# Side-chain swaps in a nanobody against a bacterial acylphosphatase

Target, a bacterial acylphosphatase: MTRKAVLARVSGRVQGVGFRYFTLQSAQKLGVTGYVRNLPDGSVEAFIQGEAGSVEACLVALGRGPSFSHVDRVEITEADIAEDHPTFRIR

Starting nanobody: QVQLQESGGGSVQAGGSLTLSCAASGYTFNTLIDGWFRQAPGKENEGVAAIAISSGSTTYADSVKGRFTISRDNAKDTVYLRMNSLKPEDTAIYYCASLASPGPSGTYEMYWGQGTQVTVSS

Co-folded model of the target and the binder:
Amino acid sequence: MTRKAVLARVSGRVQGVGFRYFTLQSAQKLGVTGYVRNLPDGSVEAFIQGEAGSVEACLVALGRGPSFSHVDRVEITEADIAEDHPTFRIR
Amino acid sequence: QVQLQESGGGSVQAGGSLTLSCAASGYTFNTLIDGWFRQAPGKENEGVAAIAISSGSTTYADSVKGRFTISRDNAKDTVYLRMNSLKPEDTAIYYCASLASPGPSGTYEMYWGQGTQVTVSS
């Protein structure tokens, strides 16, 4: 059972289309923790951590995105587990 | 650079089935996710299904759950979308897409196929 954390920066038509709420619901369903927020440059940043398969499933959901979104690029950085994120939240 | 080619589109009566294929050629350093998207006339592009290359994890749009199945043959670098119980609302140009990186930088770009038409008549 392998835990991992990633920081993802998602670019495209991703703000104003329900992306953060979609991410929250996906994360809750998959049991991952972390946060999602809009960045000033129009991208969305998501920090996701948990069981490695669940983190990957969450990344798959983000790549697809909700209706009305369009993902152009995802930058993924490995990150350390952050114990101060016991849930997933929109920031 | 990777190139994607869809096939398998066409016309079918409501309730029918089609399977789309998307073959990848060319080079990527890593491919993270393959997916299917669609665009109906006058509508926004919509993500339909996606699959993680390494784990096989899948996700689907609510509108197609239980009717569509994405799968991948990793040996052939080919992704499939099996579409059952087709409805007129599924009429669209279907695009395969690949979230892939040309190098080790951790940056993934979305690469798109040219699209294949699916038409579902009443």
């Amino acid at each position: 059972m392998t835990r991992k954390a990633v920081l993802a920066r998602v670019s495209g038509r991703v703000q104003g289309v329900g992306f953060r709420y979609f991410t929250l619901q996906s994360a809750q369903k998959l049991g991952v923790t972390g946060y999602v927020r809009n960045l000033p440059d129009g991208s969305v940043e998501a920090f996701i951590q948990g069981e490695a398969g669940s983190v990957e499933a969450c990344l798959v959901a983000l790549g697809r995105g909700p209706s009305f979104s369009h993902v152009d690029r995802v930058e993924i950085t490995e990150a350390d587990i952050a114990e101060d994120h016991p849930t997933f939240r929109i920031r | 650079q990777v190139q994607l080619q869809e096939s398998g589109g066409g016309s079918v009566q409501a309730g029918g089935s089609l399977t789309l294929s998307c073959a990848a050629s060319g080079y990527t350093f890593n491919t993270l996710i393959d997916g299917w998207f669609r665009q109906a006339p006058g509508k926004e592009n919509e993500g339909v299904a996606a699959i993680a290359i390494s784990s096989g994890s899948t996700t689907y749009a609510d509108s197609v759950k239980g009717r569509f199945t994405i799968s991948r043959d990793n040996a052939k670098d080919t992704v499939y979308l099996r579409m059952n119980s087709l409805k007129p609302e599924d009429t669209a140009i279907y695009y395969c897409a690949s979230l892939a990186s040309p190098g080790p930088s951790g940056t993934y770009e979305m690469y798109w196929g040219q699209g294949t038409q699916v038409t579902v008549s009443s």

The site spanned a target helix running through E56, V60 and R64, and a strand from H70 to I76. The binder's CDR3 loop paired with that strand, forming backbone hydrogen bonds from G106, Y108 and M110 to target I76, V74 and D72, respectively. On the helix, binder I33 and F37 rested on V60 and R64, while A52, S54 and S55 of CDR2 gathered around E56. Framework E44 formed a salt bridge with target R13.

All structures and outcomes here came from a model's predictions, and none was measured. Each trial was compared with the baseline, the best design up to that point. Numbering is sequential along each chain rather than by an antibody scheme, and swaps always refer to the binder.

## Trial 1: L99P + E109Y

L99P + E109Y underperformed badly in silico. In CDR3, L99 had rested on target V74 and E109 on R73, but the variant could not be placed with confidence. Proline may have distorted the loop, although the tyrosine could also have been responsible.

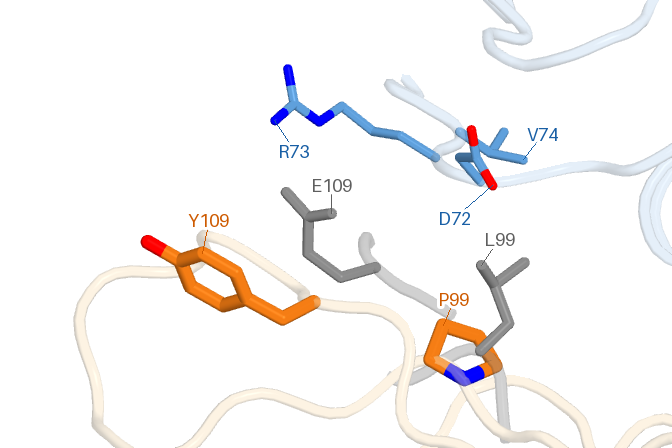
L99P + E109Y laid onto the earlier pose near target D72, R73 and V74, with old side chains gray, new ones orange and target residues blue. Here and below, any dashes link polar atoms that lie close in one sampled model; some don't hold up in repeat predictions, and the text doesn't count them.

## Trial 2: L32P + Y108F + E109D

L32P + Y108F + E109D ranked lower and gave no reliable binding arrangement. L32 in CDR1 had only grazed target I76, while Y108 lay against I76 and E109 against R73. A stiffer CDR1, a missing hydroxyl or a shorter acid could each have contributed.

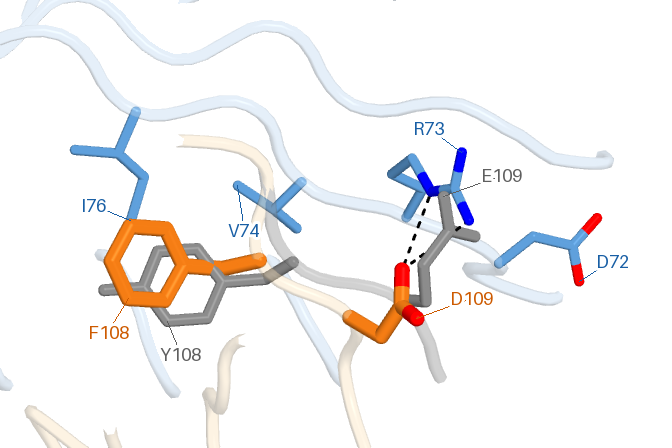
Y108F + E109D beside target D72, R73, V74 and I76.

## Trial 3: L32N + A52R

L32N + A52R was predicted to be strongly deleterious. Binder L32 had been just within reach of target I76, and A52 had sat against E56. Arginine might have complemented that glutamate's charge, but the modelled complex was too uncertain to show any such pairing.

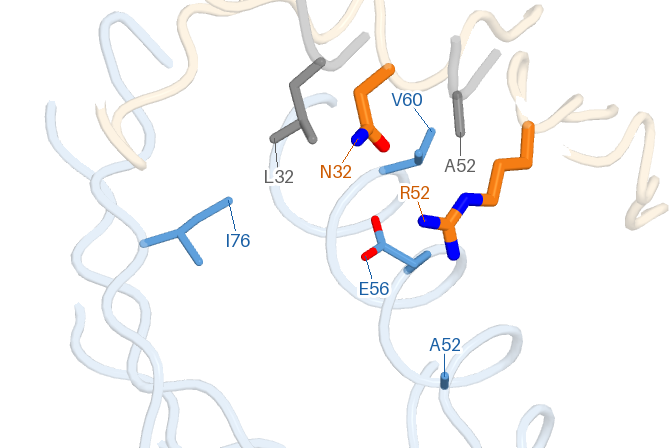
L32N + A52R near the target's A52, E56, V60 and I76.

## Trial 4: E109Q

E109Q outperformed the starting design in silico and became the baseline. Glutamine lay against target R73 just as glutamate had, so the contacts did not explain the gain. The swap kept the side chain's length while removing its charge, which suggested that an acid was unnecessary here, even beside an arginine.

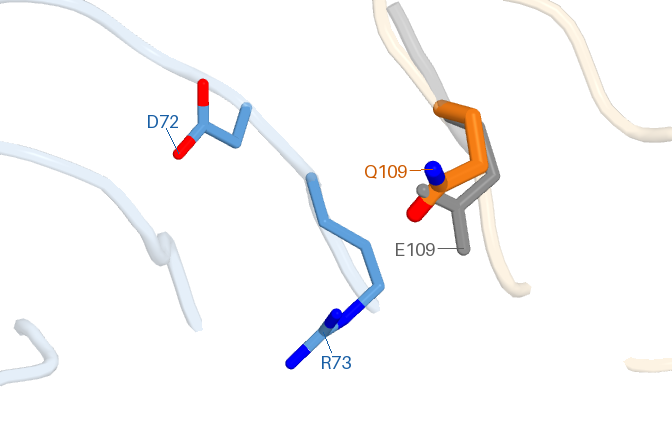
E109Q next to target D72 and R73.

## Trial 5: A52S

With A52S, the nanobody was far less likely to bind, by the model. The alanine had nestled against target E56, and adding a hydroxyl left the docking uncertain. The lost contact alone offered little explanation for so large an effect.

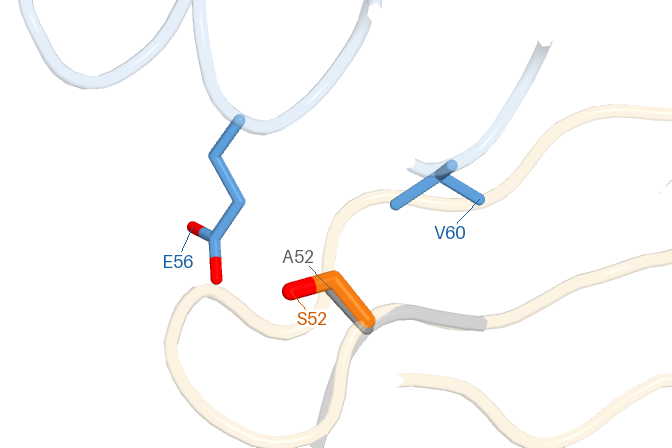
A52S laid onto the earlier pose beside target E56 and V60.

## Trial 6: M110R

M110R was predicted to be damaging. Methionine had lain against target V71 and D72. Arginine kept the side-chain contact and backbone pairing with D72 and added hydrogen bonds to the backbone of G63 and V71. Elsewhere, however, binder G47 lost its backbone hydrogen bond to target R64, which may have offset those additions.

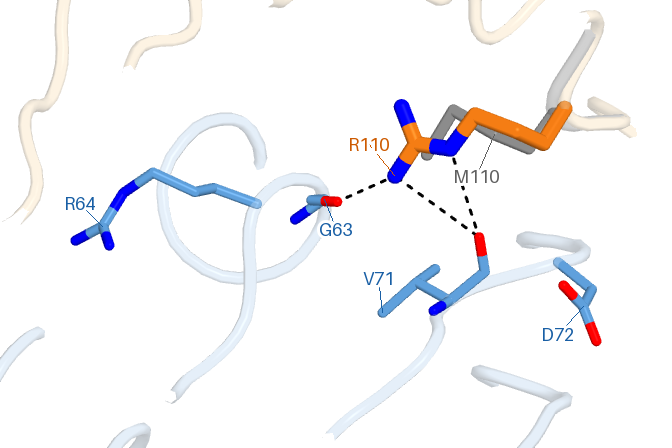
M110R among target G63, R64, V71 and D72.

## Trial 7: S54R

S54R ranked far below the baseline. The CDR2 serine had hydrogen-bonded to target E56, and the variant had no dependable placement. In this baseline, a short hydroxyl may have served E56 better than a long, flexible side chain of opposite charge.

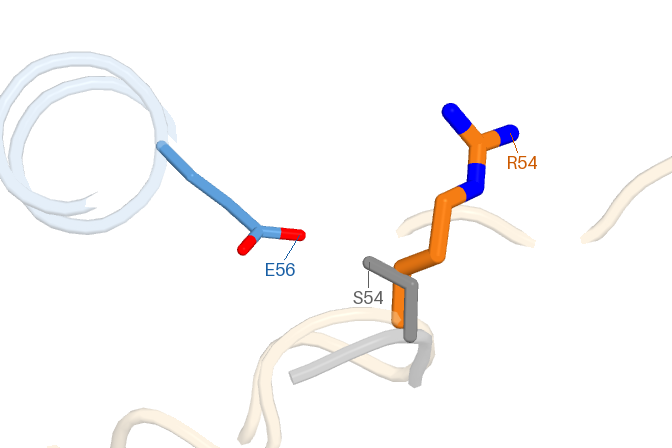
S54R laid onto the earlier pose near target E56.

## Trial 8: S57A + M110W

S57A + M110W was predicted to be highly damaging. Binder S57 had only brushed the target's A57 and V60, whereas M110 had been seated on V71 and D72. The model found no convincing complex. The rigid tryptophan may have fitted poorly, though it was not tested alone.

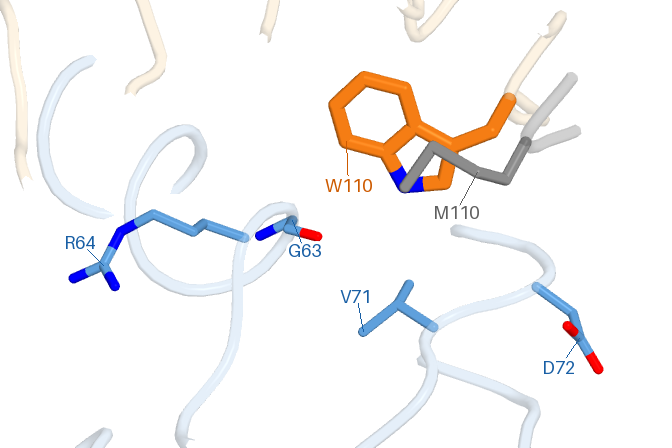
M110W with target G63, R64, V71 and D72.

## Trial 9: L32V + A50Y + T107S

L32V + A50Y + T107S underperformed by a wide margin in silico, leaving the binder's position unresolved. Binder L32 had skimmed target I76, A50 had skimmed V60 and R64, and T107 had rested on R73 and E75. Tyrosine could have crowded the helix, while the smaller valine and serine could have given up useful surface.

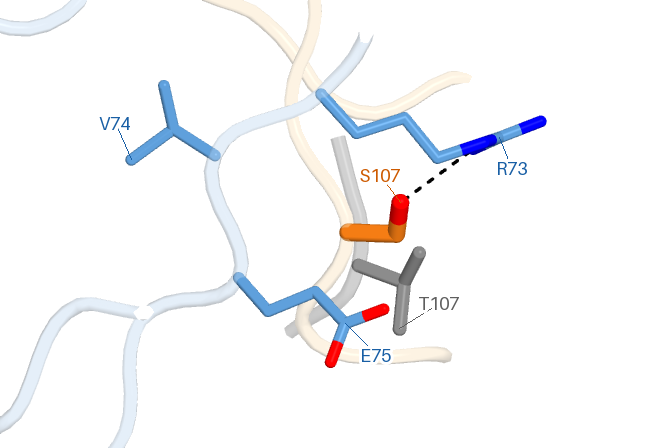
T107S along target R73, V74 and E75.

## Trial 10: A52Y

A52Y was predicted to be severely deleterious. Tyrosine still touched target E56, as alanine had, but binder S54 lost its hydrogen bond to E56, and binder G47 and T59 lost theirs to R64. The large ring probably shifted the nanobody against the helix, disturbing contacts well beyond the swap.

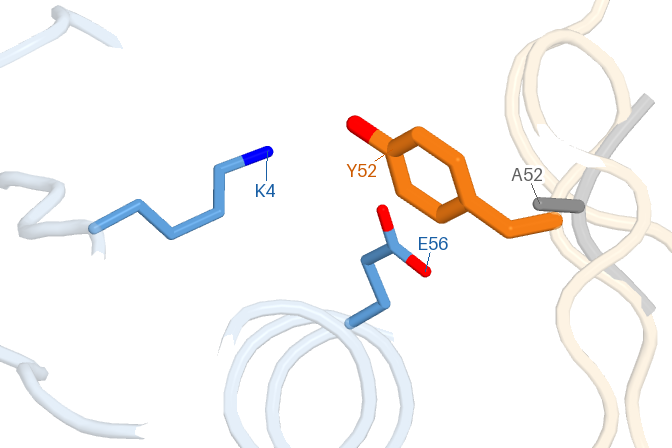
A52Y near target K4 and E56, with the old binder laid onto the new pose.

## Trial 11: L32F + S57A + T107V

L32F + S57A + T107V was predicted to be beneficial, and all three swaps entered the baseline. Where leucine had hardly reached target I76, F32 pressed against E56, L59 and I76, bridging helix and strand. Binder A57 settled onto the target's A57, V107 kept threonine's contacts with R73 and E75, and binder T59 gained contact with target A61.

Each swap added bulk or removed a hydroxyl, so better nonpolar packing was a plausible cause, though their shares could not be separated.

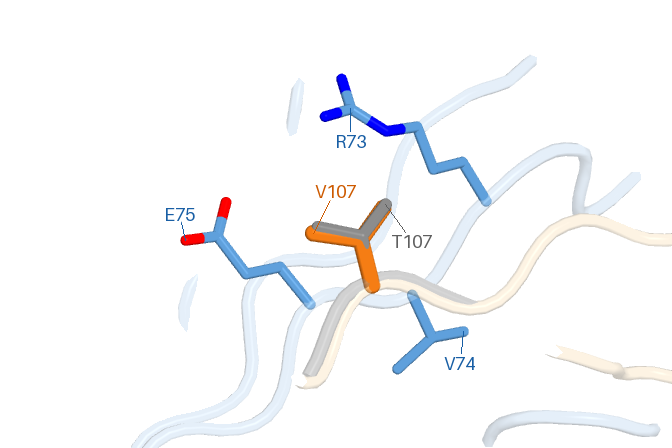
T107V against target R73, V74 and E75.

## Trial 12: A52S + G106T

A52S + G106T was predicted to be neutral and was not kept. Binder S52 hydrogen-bonded to target E56 where alanine had simply touched it, but S54 and S55 lost their bonds to that residue. T106 retained glycine's backbone pairing with target I76 and added a bond to its backbone. Gains and losses may have cancelled, and the penalty seen for A52S in trial 5 did not recur in this setting.

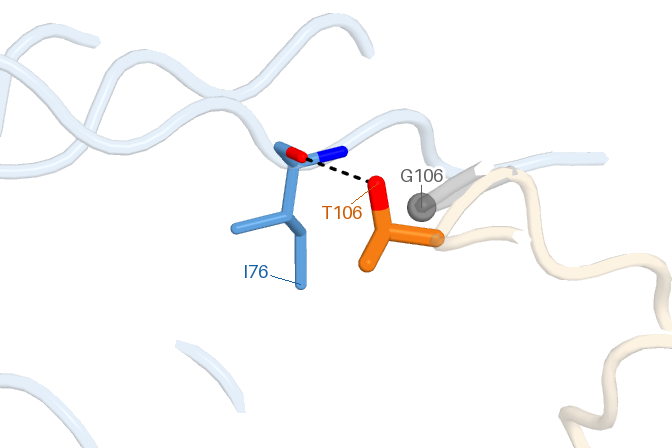
G106T beside target I76.

## Trial 13: G106N + M110R

G106N + M110R ranked higher and became the new baseline. N106 preserved the backbone bond to target I76 and added side-chain packing that glycine could not supply. R110 again stayed paired with target D72 and reached the backbone of G63 and V71, whose carbonyl oxygens could accept hydrogen bonds that methionine's side chain cannot donate.

Since M110R alone had ranked lower in trial 6, either N106 or the swaps from trial 11 may have changed its value. The gain could also have come from N106 itself.

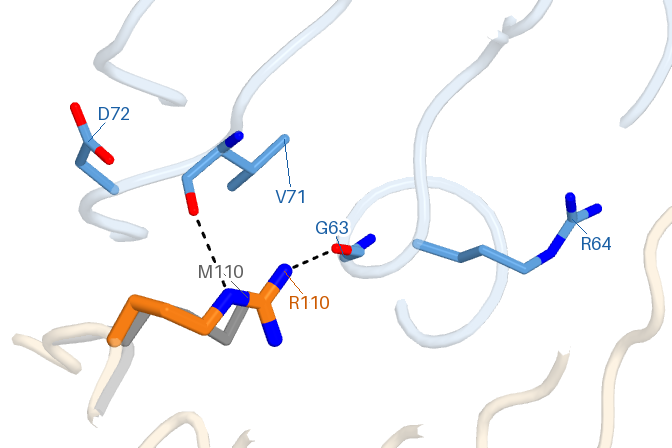
M110R beside target G63, R64, V71 and D72.

## Trial 14: P102L + P104N

P102L + P104N was predicted to be tolerated, with no gain, so the baseline stood. Neither CDR3 position touched the target consistently before or after. The loop apparently did not need these prolines to present its pairing segment.

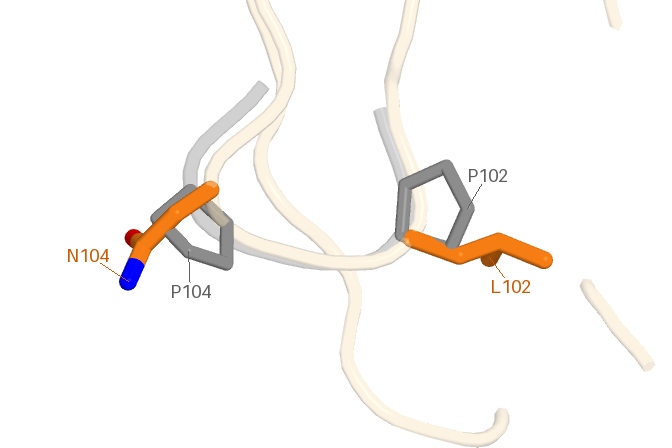
P102L + P104N, with no target residue close enough to be drawn.

## Trial 15: S54R + N106T + R110W

S54R + N106T + R110W underperformed the baseline in silico. Binder S54 had been marginally in touch with target E56, and R54 made no lasting contact. T106 traded packing on I76 for another hydrogen bond to its backbone. W110 lay on target G63 and V71 and bonded to G63, but gave up arginine's bonds to V71 and D72.

Binder F32 picked up contact with E56, while E44 lost contact with target F68. Weakened strand pairing at D72 was a plausible cause of the drop, but was not isolated.

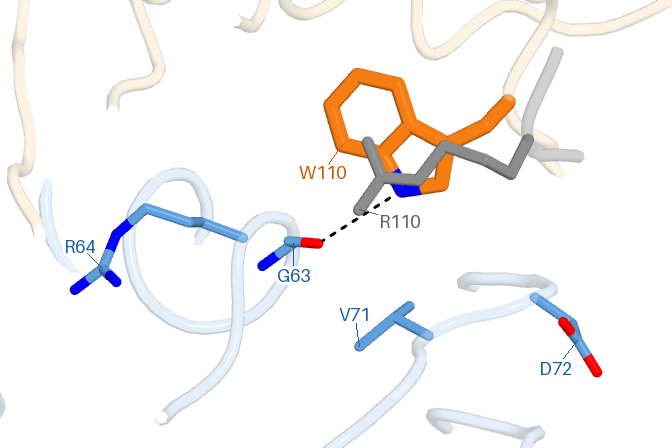
R110W among target G63, R64, V71 and D72.

## Trial 16: I53T + S54R

I53T + S54R ranked level with the baseline and was not adopted. Binder position 53 stayed clear of the target, and R54 lost the serine's faint contact with E56. Unlike in trial 7, S54 had no hydrogen bond to give up, which may explain why arginine was now tolerated.

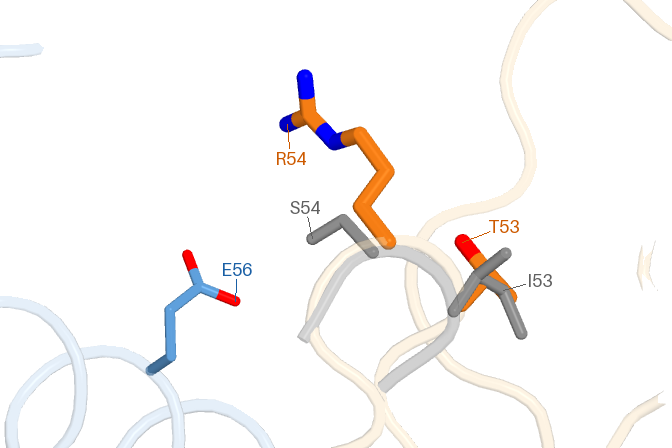
I53T + S54R near target E56.

## Trial 17: F29S

F29S left the nanobody about as likely to bind, by the model, and the baseline was retained. Neither residue at this CDR1 position engaged the target steadily. The result said little about folding, which losing an aromatic side chain can affect.

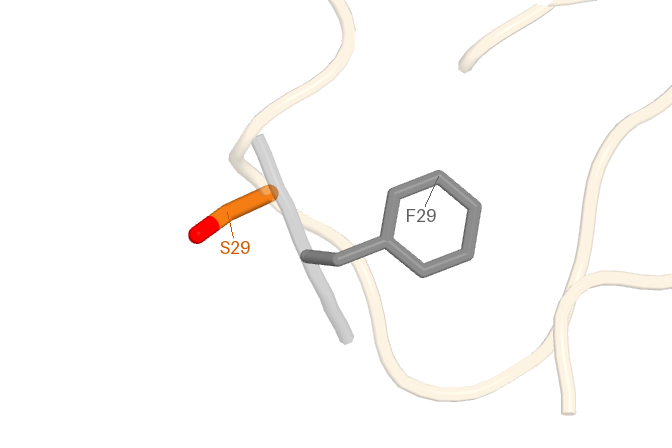
F29S, with no target residue near enough to be shown.

## Trial 18: A52S + S54R + P102L

A52S + S54R + P102L was predicted to be neutral, and the baseline stayed unchanged. Binder S52 only grazed target E56 and V60, loosening alanine's hold on E56. R54 lost serine's slight contact, position 102 remained away from the target, and binder S55 came to rest on E56. Two swaps that had each been strongly deleterious earlier were thus accommodated, perhaps because the improved interface relied less on this part of CDR2.

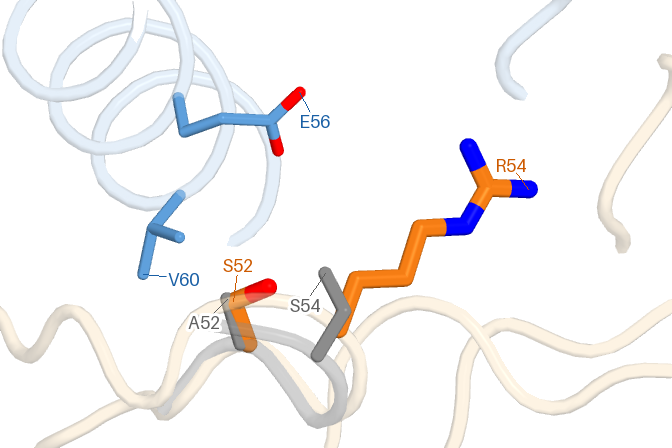
A52S + S54R beside target E56 and V60.

## The final design

The best design came from trial 13 and carried L32F + S57A + G106N + T107V + E109Q + M110R. It ranked far above the start, and its predicted interface was confident.

Final nanobody: QVQLQESGGGSVQAGGSLTLSCAASGYTFNTFIDGWFRQAPGKENEGVAAIAISSGATTYADSVKGRFTISRDNAKDTVYLRMNSLKPEDTAIYYCASLASPGPSNVYQRYWGQGTQVTVSS

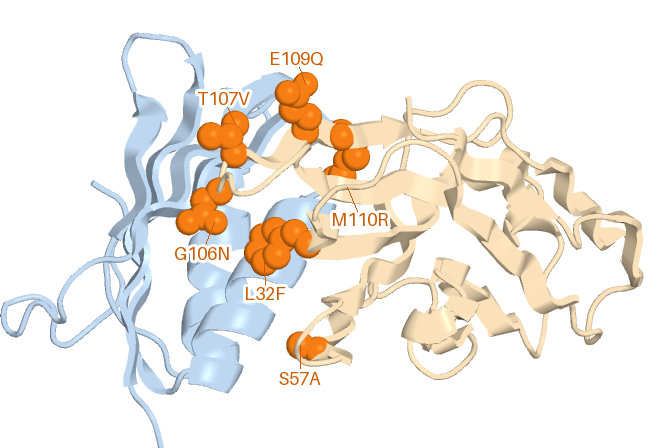
The whole final complex, with the target pale blue, the binder pale orange and side chains that differ from the start as orange spheres.

## What this target wants from a binder

The predictions favored a CDR3 paired along the target strand, with binder positions 106, 108 and 110 bonding to the backbone of I76, V74 and D72. Around that pairing, binder L99 covered V74, Y108 covered I76 and W112 covered H70. Neutral glutamine at 109, beside R73, was the only gain traced to a single swap. Valine at 107, asparagine at 106 and arginine at 110 were favored within combinations, and the arginine ranked lower when tried alone.

Toward the helix, the favored design placed an aromatic residue at binder position 32, between target L59 and I76, and small alanines at 52 and 57. Binder I33 covered V60, while F37, T59 and Y60 engaged R64. At the edge, binder E44 kept its salt bridge to R13.

The predictions argued against bulk at binder position 52 and, less firmly, against tryptophan at 110 or proline at 32 or 99, which were tried only in combinations. Arginines placed near target E56 brought no gain, and neither did swaps away from the interface. Extra hydrogen bonds did not guarantee a higher rank, so each swap was best judged by the whole interface and on the baseline that would carry it.